Client: The target is a phosphopantetheine-binding protein from Catenulispora, and the site is a helical surface with an adjoining loop.

Target sequence: MTGPEISELISEILEVSDVAPDDDFFDIGGNSLLALDLLARLEERTGMKITLLDIFRAASPDELAALIADRSREAGGTEAAAGPR

Starting antibody Fv: VH: EVQLQESGPSLVKPSQTLSLTCSVTGDTNTFFDYSWIRKFPGNKLEYMGYIDHDGSTVYHPSLKSRISITRDTSKNQHYLQLSSVTTEDTATYYCANWAGFYWGEGTLVTVSA VL: DIVLTQSPATLSVTPGDSVSLSCRASQSVDFNLHWYQQKSHESPRLLIKYAIVRMSGIPSRFSGSGSGTDFTLSINSVETEDFGMYFCQQDYSEPYTFGGGTKLEIK

Predicted complex (target, then binder):
């Protein structure tokens, strides 16, 4: 799931336009109850475990996309990126 | 759309190991965290455990000594093994993604001598 | 283990009635309470996540409310396709647990 896809999702939930890649969900009108909506939608789209703490720590489209990408690599073949140790 | 399908034997003898496979197909964003759930006669559901995207597992304490959940990401499959089964393990077994949006059709496993 | 107590065990109604299904947790699960529907010979279907969030494709006649220990699934104007089992499930604390279910049946 990409940063732009997450921006669009946040735009739908908060009913705002032009969510920037670094906009903090809580700074642009989000709250804890709306974060449950965001959380449920992200889990629906990605099928992975995401928590409210994840959203508090990675509250922008770019940060959430990076979190999802990192977890995707761990499941789908992140060992190929592991260097010699 | 993601689709999950359980496969394995429908009849297992007491003291044997129950082994099931969950095959994942369809349009995915590369991975899910996966769960196994069973439904006993009488409509009682039990959350058996799950495997995380990093391979970490969490098991129901009552099953901890007998259960193993594993995966093969190259095959889009994950597996349930339940050792030392008794007739009380007779149930319909489901695989699902952790979040509960996608469920397999379920497979009835009968444990009988 | 967190025990989820669902009531009533059986609810007999006529299509068009509005109903409320209760789930009570033995200790607080905050909003980590989810509602599933299971019709005969089908797999469970997630209706409501995090107590209040209706999932994509779920009819607007379904709604969830509550937090902490007392939760309600409401069905406004029951349709014939709604008959079946309803389960609540918590993922606040391991082991994750399900309620005993409410059977919604035709009167």
């Amino acid at each position: 799931m990409t940063g732009p896809e997450i921006s669009e999702l946040i735009s739908e939930i908060l009913e705002v336009s032009d969510v920037a890649p670094d906009d903090d969900f809580f700074d642009i009108g989000g709250n804890s109850l709306l974060a449950l909506d965001l959380l449920a939608r992200l889990e629906e789209r990605t099928g992975m475990k995401i928590t409210l703490l994840d959203i508090f720590r990675a509250a922008s489209p770019d940060e959430l996309a990076a979190l999802i990408a990192d977890r995707s690599r761990e499941a789908g073949g992140t060992e190929a990126a592991a260097g010699p140790r | 759309e993601v689709q999950l399908q359980e496969s394995g034997p429908s009849l297992v003898k007491p003291s044997q190991t129950l082994s099931l496979t969950c095959s994942v197909t369809g349009d995915t964003n590369t991975f899910f965290d996966y769960s196994w759930i069973r439904k006993f006669p009488g409509n009682k559901l039990e959350y058996m455990g799950y495997i995380d995207h990093d391979g970490s597992t969490v098991y129901h304490p009552s099953l901890k000594s007998r259960i193993s959940i594993t995966r093969d990401t190259s095959k889009n499959q994950h597996y349930l093994q339940l050792s030392s089964v008794t007739t009380e393990d007779t149930a319909t077994y489901y695989c699902a993604n952790w979040a509960g949006f996608y469920w397999g059709e379920g497979t009835l496993v009968t444990v009988s001598a | 283990d967190i025990v989820l107590t669902q009531s009533p065990a059986t609810l007999s109604v006529t299509p068009g009635d509005s109903v409320s299904l209760s789930c009570r947790a033995s200790q607080s699960v905050d909003f980590n309470l989810h509602w599933y529907q299971q019709k005969s010979h089908e797999s469970p279907r997630l209706l409501i996540k995090y107590a209040i969030v209706r999932m994509s494709g779920i009819p607007s006649r379904f709604s969830g409310s509550g937090s902490g220990t007392d939760f309600t699934l409401s069905i406004n104007s029951v349709e014939t396709e709604d008959f079946g089992m309803y389960f609540c499930q918590q993922d606040y604390s391991e082991p994750y647990t399900f309620g005993g279910g409410t059977k919604l049946e035709i009167k």

Consultant: The structures and effects here all come from computation, not from experiment. HC and LC mark the antibody's heavy and light chains, each numbered sequentially; residues without a prefix are the target's.

Client: Tell me if tryptophan in place of HC Phe31, with lysine in place of HC Phe101, compromises binding.

Consultant: No, predicted binding is intact. The tryptophan rests on Met48 and Ala75, which phenylalanine only grazes. The lysine forms a salt bridge with Glu44 but gives up packing on Glu43. With no net gain, the start remains the working design.

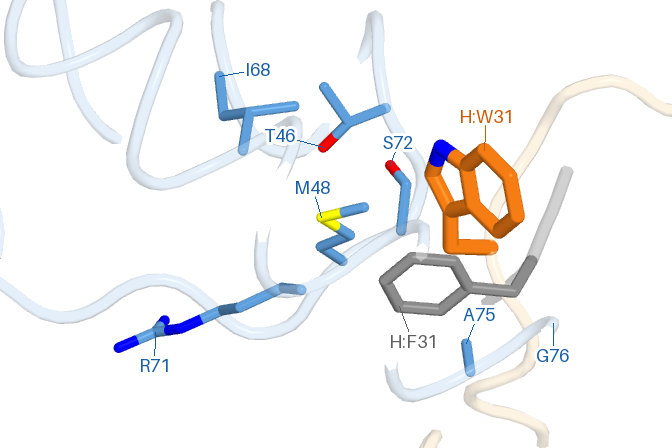
Tryptophan (orange) in place of HC Phe31 (gray), with target residues including Met48 and Ala75 in blue. Throughout, dashed lines are the polar contacts of just the one model drawn; the text follows the consensus of the predictions, so the two can differ.

Client: Does the design with lysine in place of HC Tyr102 and aspartate in place of LC Arg54 bind less well?

Consultant: No, it is expected to bind about as well. A glancing touch from HC Tyr102 to Glu44 and a backbone hydrogen bond from LC Arg54 to Arg41 disappear, so both seem dispensable. Neither swap is kept.

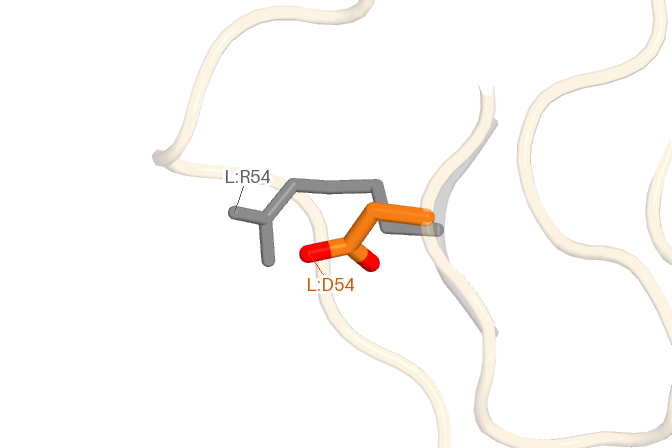
Aspartate in place of LC Arg54, with no target residue near enough to show.

Client: Could glutamate in place of HC Trp98 cost the binder some grip?

Consultant: No, the modelled grip tightens. Both side chains lie against Lys49, but glutamate adds a salt bridge. LC Asp91 also pairs with that lysine, HC Tyr50 loses its hydrogen bond to it, and LC Met55 settles on Ala40. Matching the lysine's positive charge probably explains the gain. This becomes the working design.

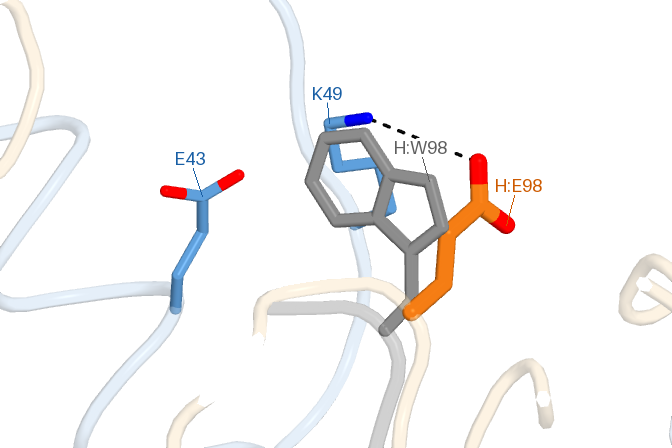
Glutamate in place of HC Trp98, near target Glu43 and Lys49.

Client: Is asparagine in place of LC Lys49 a gain-of-affinity swap?

Consultant: No, predicted affinity falls sharply. This framework lysine lies against Ala40 and forms a salt bridge with Glu43. With short, neutral asparagine, the antibody sits differently and the new residue meets Leu52, suggesting the bridge helps position the binder. The lysine stays.

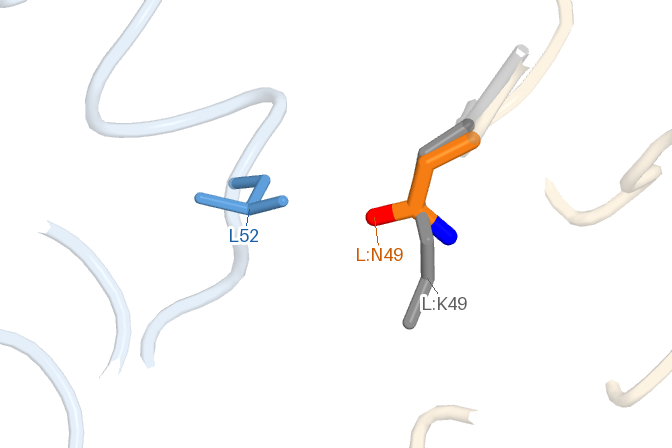
Asparagine in place of LC Lys49, near target Leu52, with the old binder overlaid on the new pose.

Client: Tell me if glycine in place of HC Asp33, with tryptophan in place of HC Phe101, compromises binding.

Consultant: Yes, computed binding is compromised. Glycine drops the hydrogen bond to the backbone of Lys49, and tryptophan keeps contact with Glu44 but not Glu43. HC Phe32 gains packing on Met48, apparently too little to compensate. Either swap could be responsible, and both are dropped.

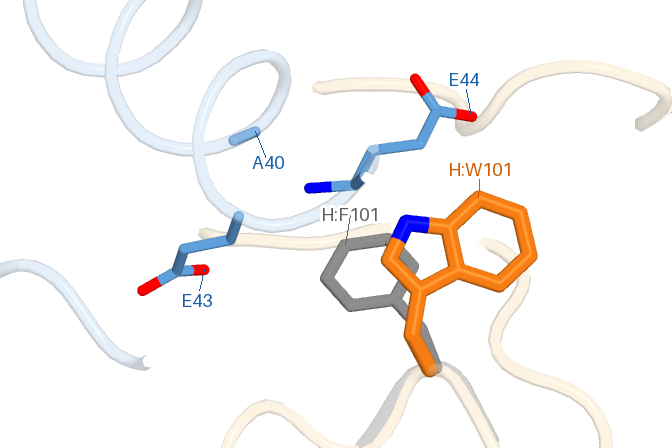
Tryptophan in place of HC Phe101, near target Ala40, Glu43 and Glu44.

Client: Does the design with glutamate in place of HC Asp33 and leucine in place of HC Phe101 bind less well?

Consultant: No, it is predicted to bind better. Glutamate preserves the bond to the Lys49 backbone, leucine still covers Glu43 and Glu44, and LC Met55 now reaches Glu44. A longer acid or a smaller hydrophobic group may fit better, but their effects can't be separated. Both join the working design.

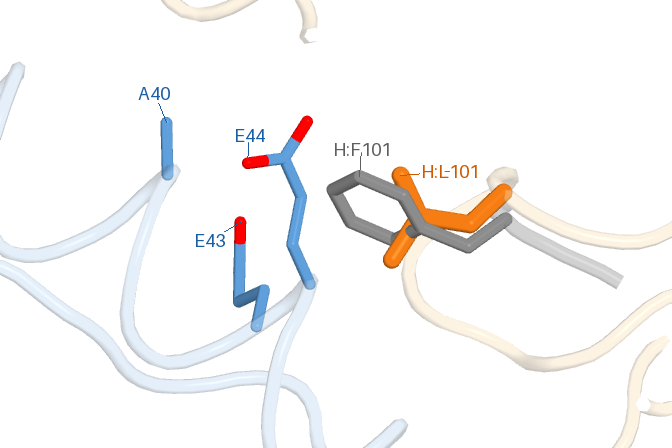
Leucine in place of HC Phe101, near target Ala40, Glu43 and Glu44.

Client: Could arginine in place of HC Asn29, with methionine in place of HC Tyr102, cost some grip?

Consultant: Yes, the predicted grip loosens. Arginine adds a hydrogen bond to the Arg45 backbone where asparagine has no lasting contact, and methionine loses only a faint touch on Glu44. These contacts don't explain the decline. Neither swap stays.

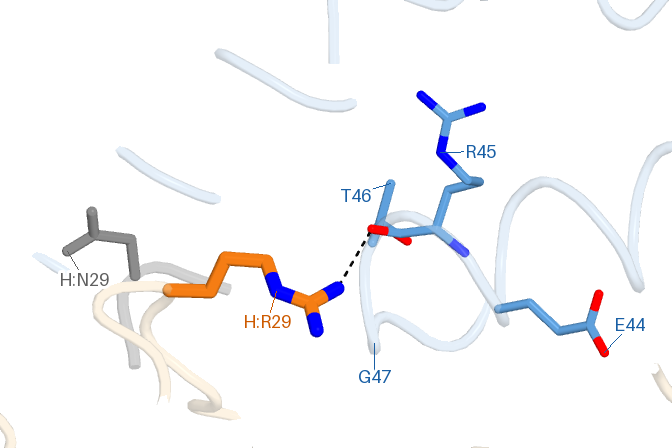
Arginine in place of HC Asn29, near target Glu44 through Gly47.

Client: Is asparagine in place of LC Tyr96 a gain-of-affinity swap?

Consultant: No, modelled affinity is essentially unchanged. Tyrosine only brushes Lys49, so little is lost there. Elsewhere, Glu74 loses its hydrogen bond with HC His53 and meets the like-charged HC Asp54, without evident net cost. The working design stands.

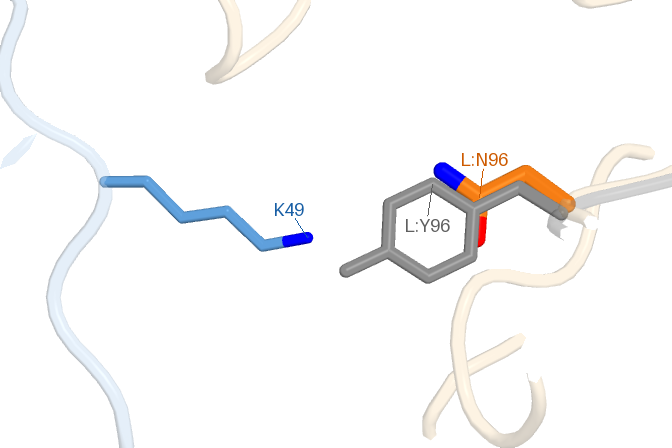
Asparagine in place of LC Tyr96, near target Lys49.

Client: Tell me if alanine in place of LC Met55 compromises binding.

Consultant: Yes, predicted binding suffers. Methionine spans Ala40 and Glu44, while alanine hardly reaches Glu44. The lost packing likely outweighs a new hydrogen bond from LC Tyr96 to target Lys49. Methionine stays.

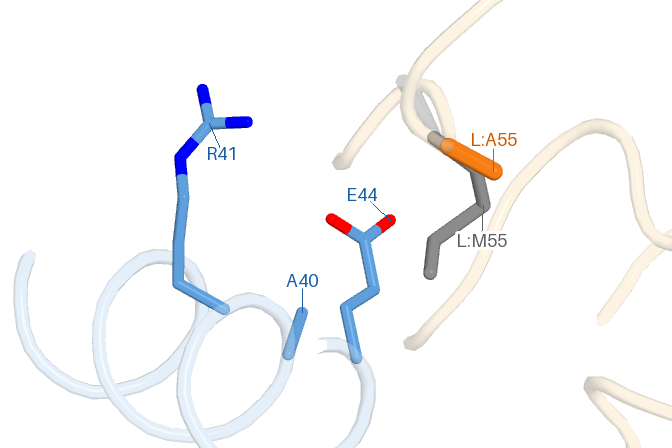
Alanine in place of LC Met55, near target Ala40, Arg41 and Glu44.

Client: Does the design with serine in place of HC Asn97 and phenylalanine in place of LC Tyr96 bind less well?

Consultant: Yes, far less well in the prediction. Serine loses asparagine's hydrogen bond to the Gly47 backbone, and phenylalanine loses the slight contact with Lys49. HC Glu33 also releases the Lys49 backbone, while HC Ala99 and HC Leu101 leave Glu43. Since LC position 96 tolerates asparagine, serine is the likelier cause. Both swaps are dropped.

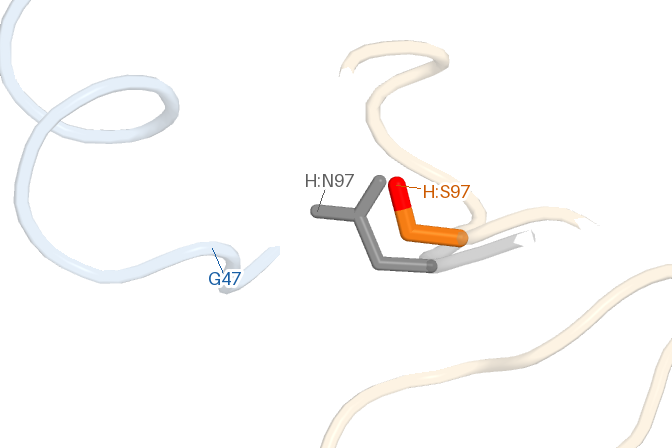
Serine in place of HC Asn97, near target Gly47.

Client: Could tyrosine in place of HC Glu33 cost some grip?

Consultant: Yes, the computed grip loosens greatly. The ring leans on Met48, but the bond to the Lys49 backbone goes, as does HC Ala99's packing on Glu43. Hydrophobic contact seems a poor substitute for that bond, and glutamate stays.

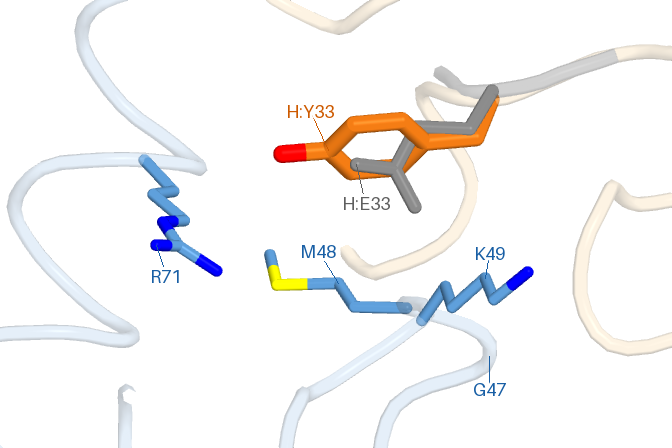
Tyrosine in place of HC Glu33, near target Gly47, Met48, Lys49 and Arg71.

Client: Is asparagine in place of HC Phe31 a gain-of-affinity swap?

Consultant: No, expected affinity is about the same. Packing on Gly47 fades to a light touch, and HC His53 stops packing on Glu74. A ring appears optional here, but the swap isn't kept.

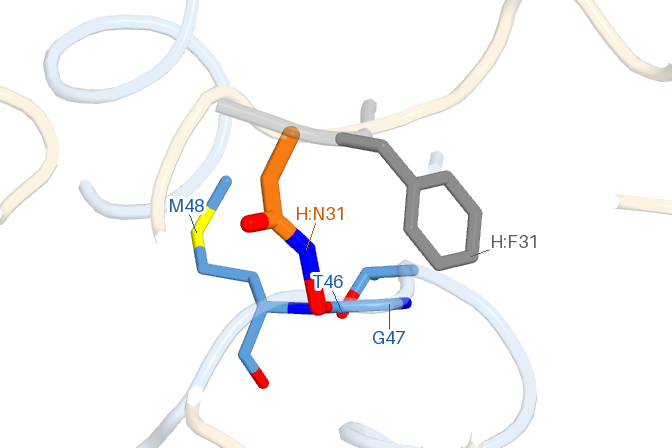
Asparagine in place of HC Phe31, near target Thr46, Gly47 and Met48.

Client: Tell me if tryptophan in place of HC Glu33 compromises binding.

Consultant: Yes, predicted binding is severely compromised. Tryptophan lies against Met48 and Arg71, and LC Lys49 gains packing on Glu43, but the bond to the target's Lys49 backbone is again missing. Every design lacking an acid here loses that bond and fares worse, suggesting it matters. Glutamate stays.

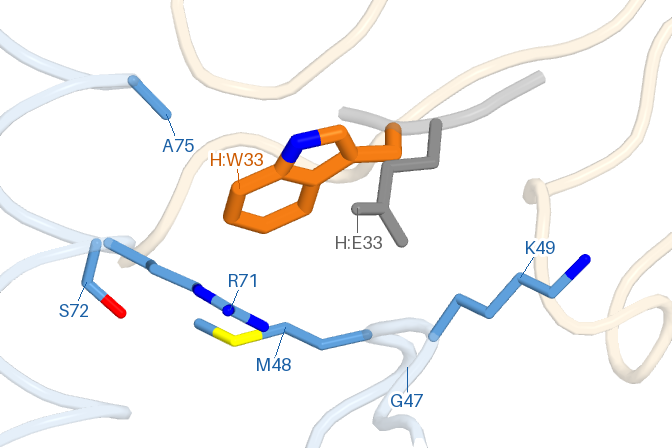
Tryptophan in place of HC Glu33, with target residues including Met48, Lys49 and Arg71.

Client: Does the design with tryptophan in place of HC Tyr102 bind less well?

Consultant: No, about as well, as modelled. A marginal contact with Glu44 gives way to packing on Gly47, and the backbones of HC His53 and Ala75 form a hydrogen bond. Extra contacts bring no clear benefit, so tyrosine stays.

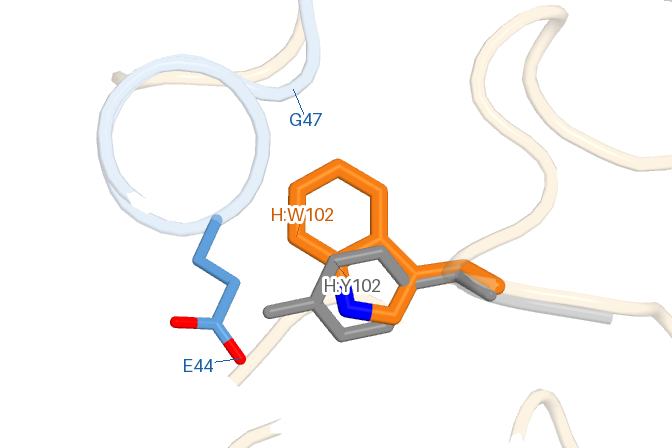
Tryptophan in place of HC Tyr102, near target Glu44 and Gly47.

Client: Could tyrosine in place of HC Phe32, with phenylalanine in place of LC Tyr96, cost some grip?

Consultant: No, the predicted grip stays much as before. The HC ring still rests on Ser72 and Ala75, and the LC ring still skims Lys49. That tolerance further implicates HC Ser97 in the earlier decline. Neither swap is kept.

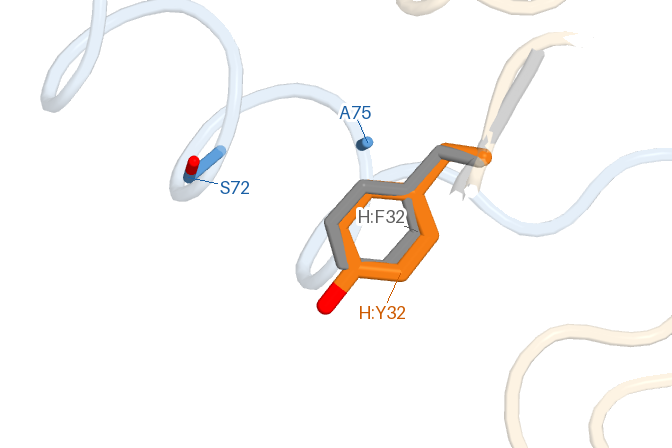
Tyrosine in place of HC Phe32, near target Ser72 and Ala75.

Client: Is isoleucine in place of LC Lys49, with alanine in place of LC Ser56, a gain-of-affinity pairing?

Consultant: No, predicted affinity drops steeply, and the antibody can't be placed reliably, so its new contacts are unknown. Nonpolar side chains cannot reproduce lysine's salt bridge with Glu43 or serine's side-chain hydrogen bond to Glu44. Losing the lysine could suffice, judging by the asparagine design. Both swaps are dropped.

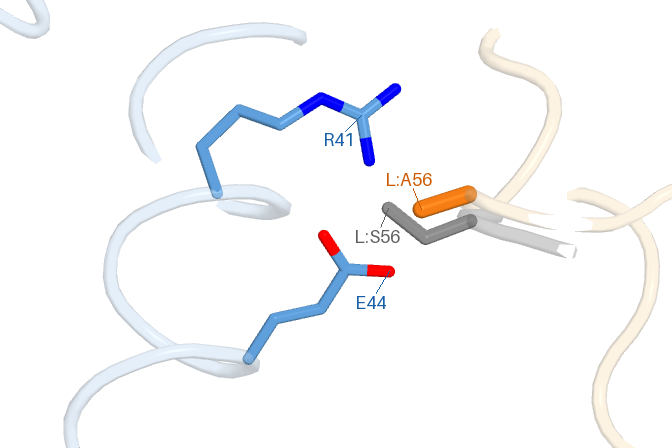
Alanine in place of LC Ser56, near target Arg41 and Glu44, with the variant overlaid on the earlier pose.

Client: Which design is best overall?

Consultant: The one carrying HC Glu33, HC Glu98 and HC Leu101. It is predicted to bind far better than the start, with a confidently modelled interface.

Its sequence: VH: EVQLQESGPSLVKPSQTLSLTCSVTGDTNTFFEYSWIRKFPGNKLEYMGYIDHDGSTVYHPSLKSRISITRDTSKNQHYLQLSSVTTEDTATYYCANEAGLYWGEGTLVTVSA VL: DIVLTQSPATLSVTPGDSVSLSCRASQSVDFNLHWYQQKSHESPRLLIKYAIVRMSGIPSRFSGSGSGTDFTLSINSVETEDFGMYFCQQDYSEPYTFGGGTKLEIK

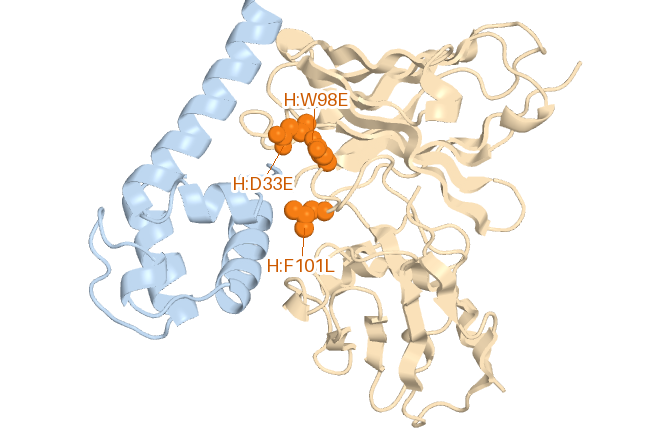
The final complex, with the target pale blue, the binder pale orange and the changed side chains as orange spheres.

Client: What does this target want from a binder?

Consultant: At the loop, the predictions favor polar partners: an acid at HC 33 for the Lys49 backbone, and probably asparagine at HC 97 for the Gly47 backbone. They also favor acids around the Lys49 side chain, though in the final model LC Asp91 makes the salt bridge and HC Glu98 only packs there.

Along the neighboring helix, they favor LC Lys49's positive charge opposite Glu43, LC Met55's long hydrophobic chain over Ala40 and Glu44, and a nonpolar group such as HC Leu101 over Glu43 and Glu44. LC Tyr50 and LC Val53 also cover that helix, but are untested. HC 31 and LC 96 look tolerant. The predictions argue against large aromatics at HC 33, shortening LC Met55 or HC Asn97, and removing the charge of LC Lys49.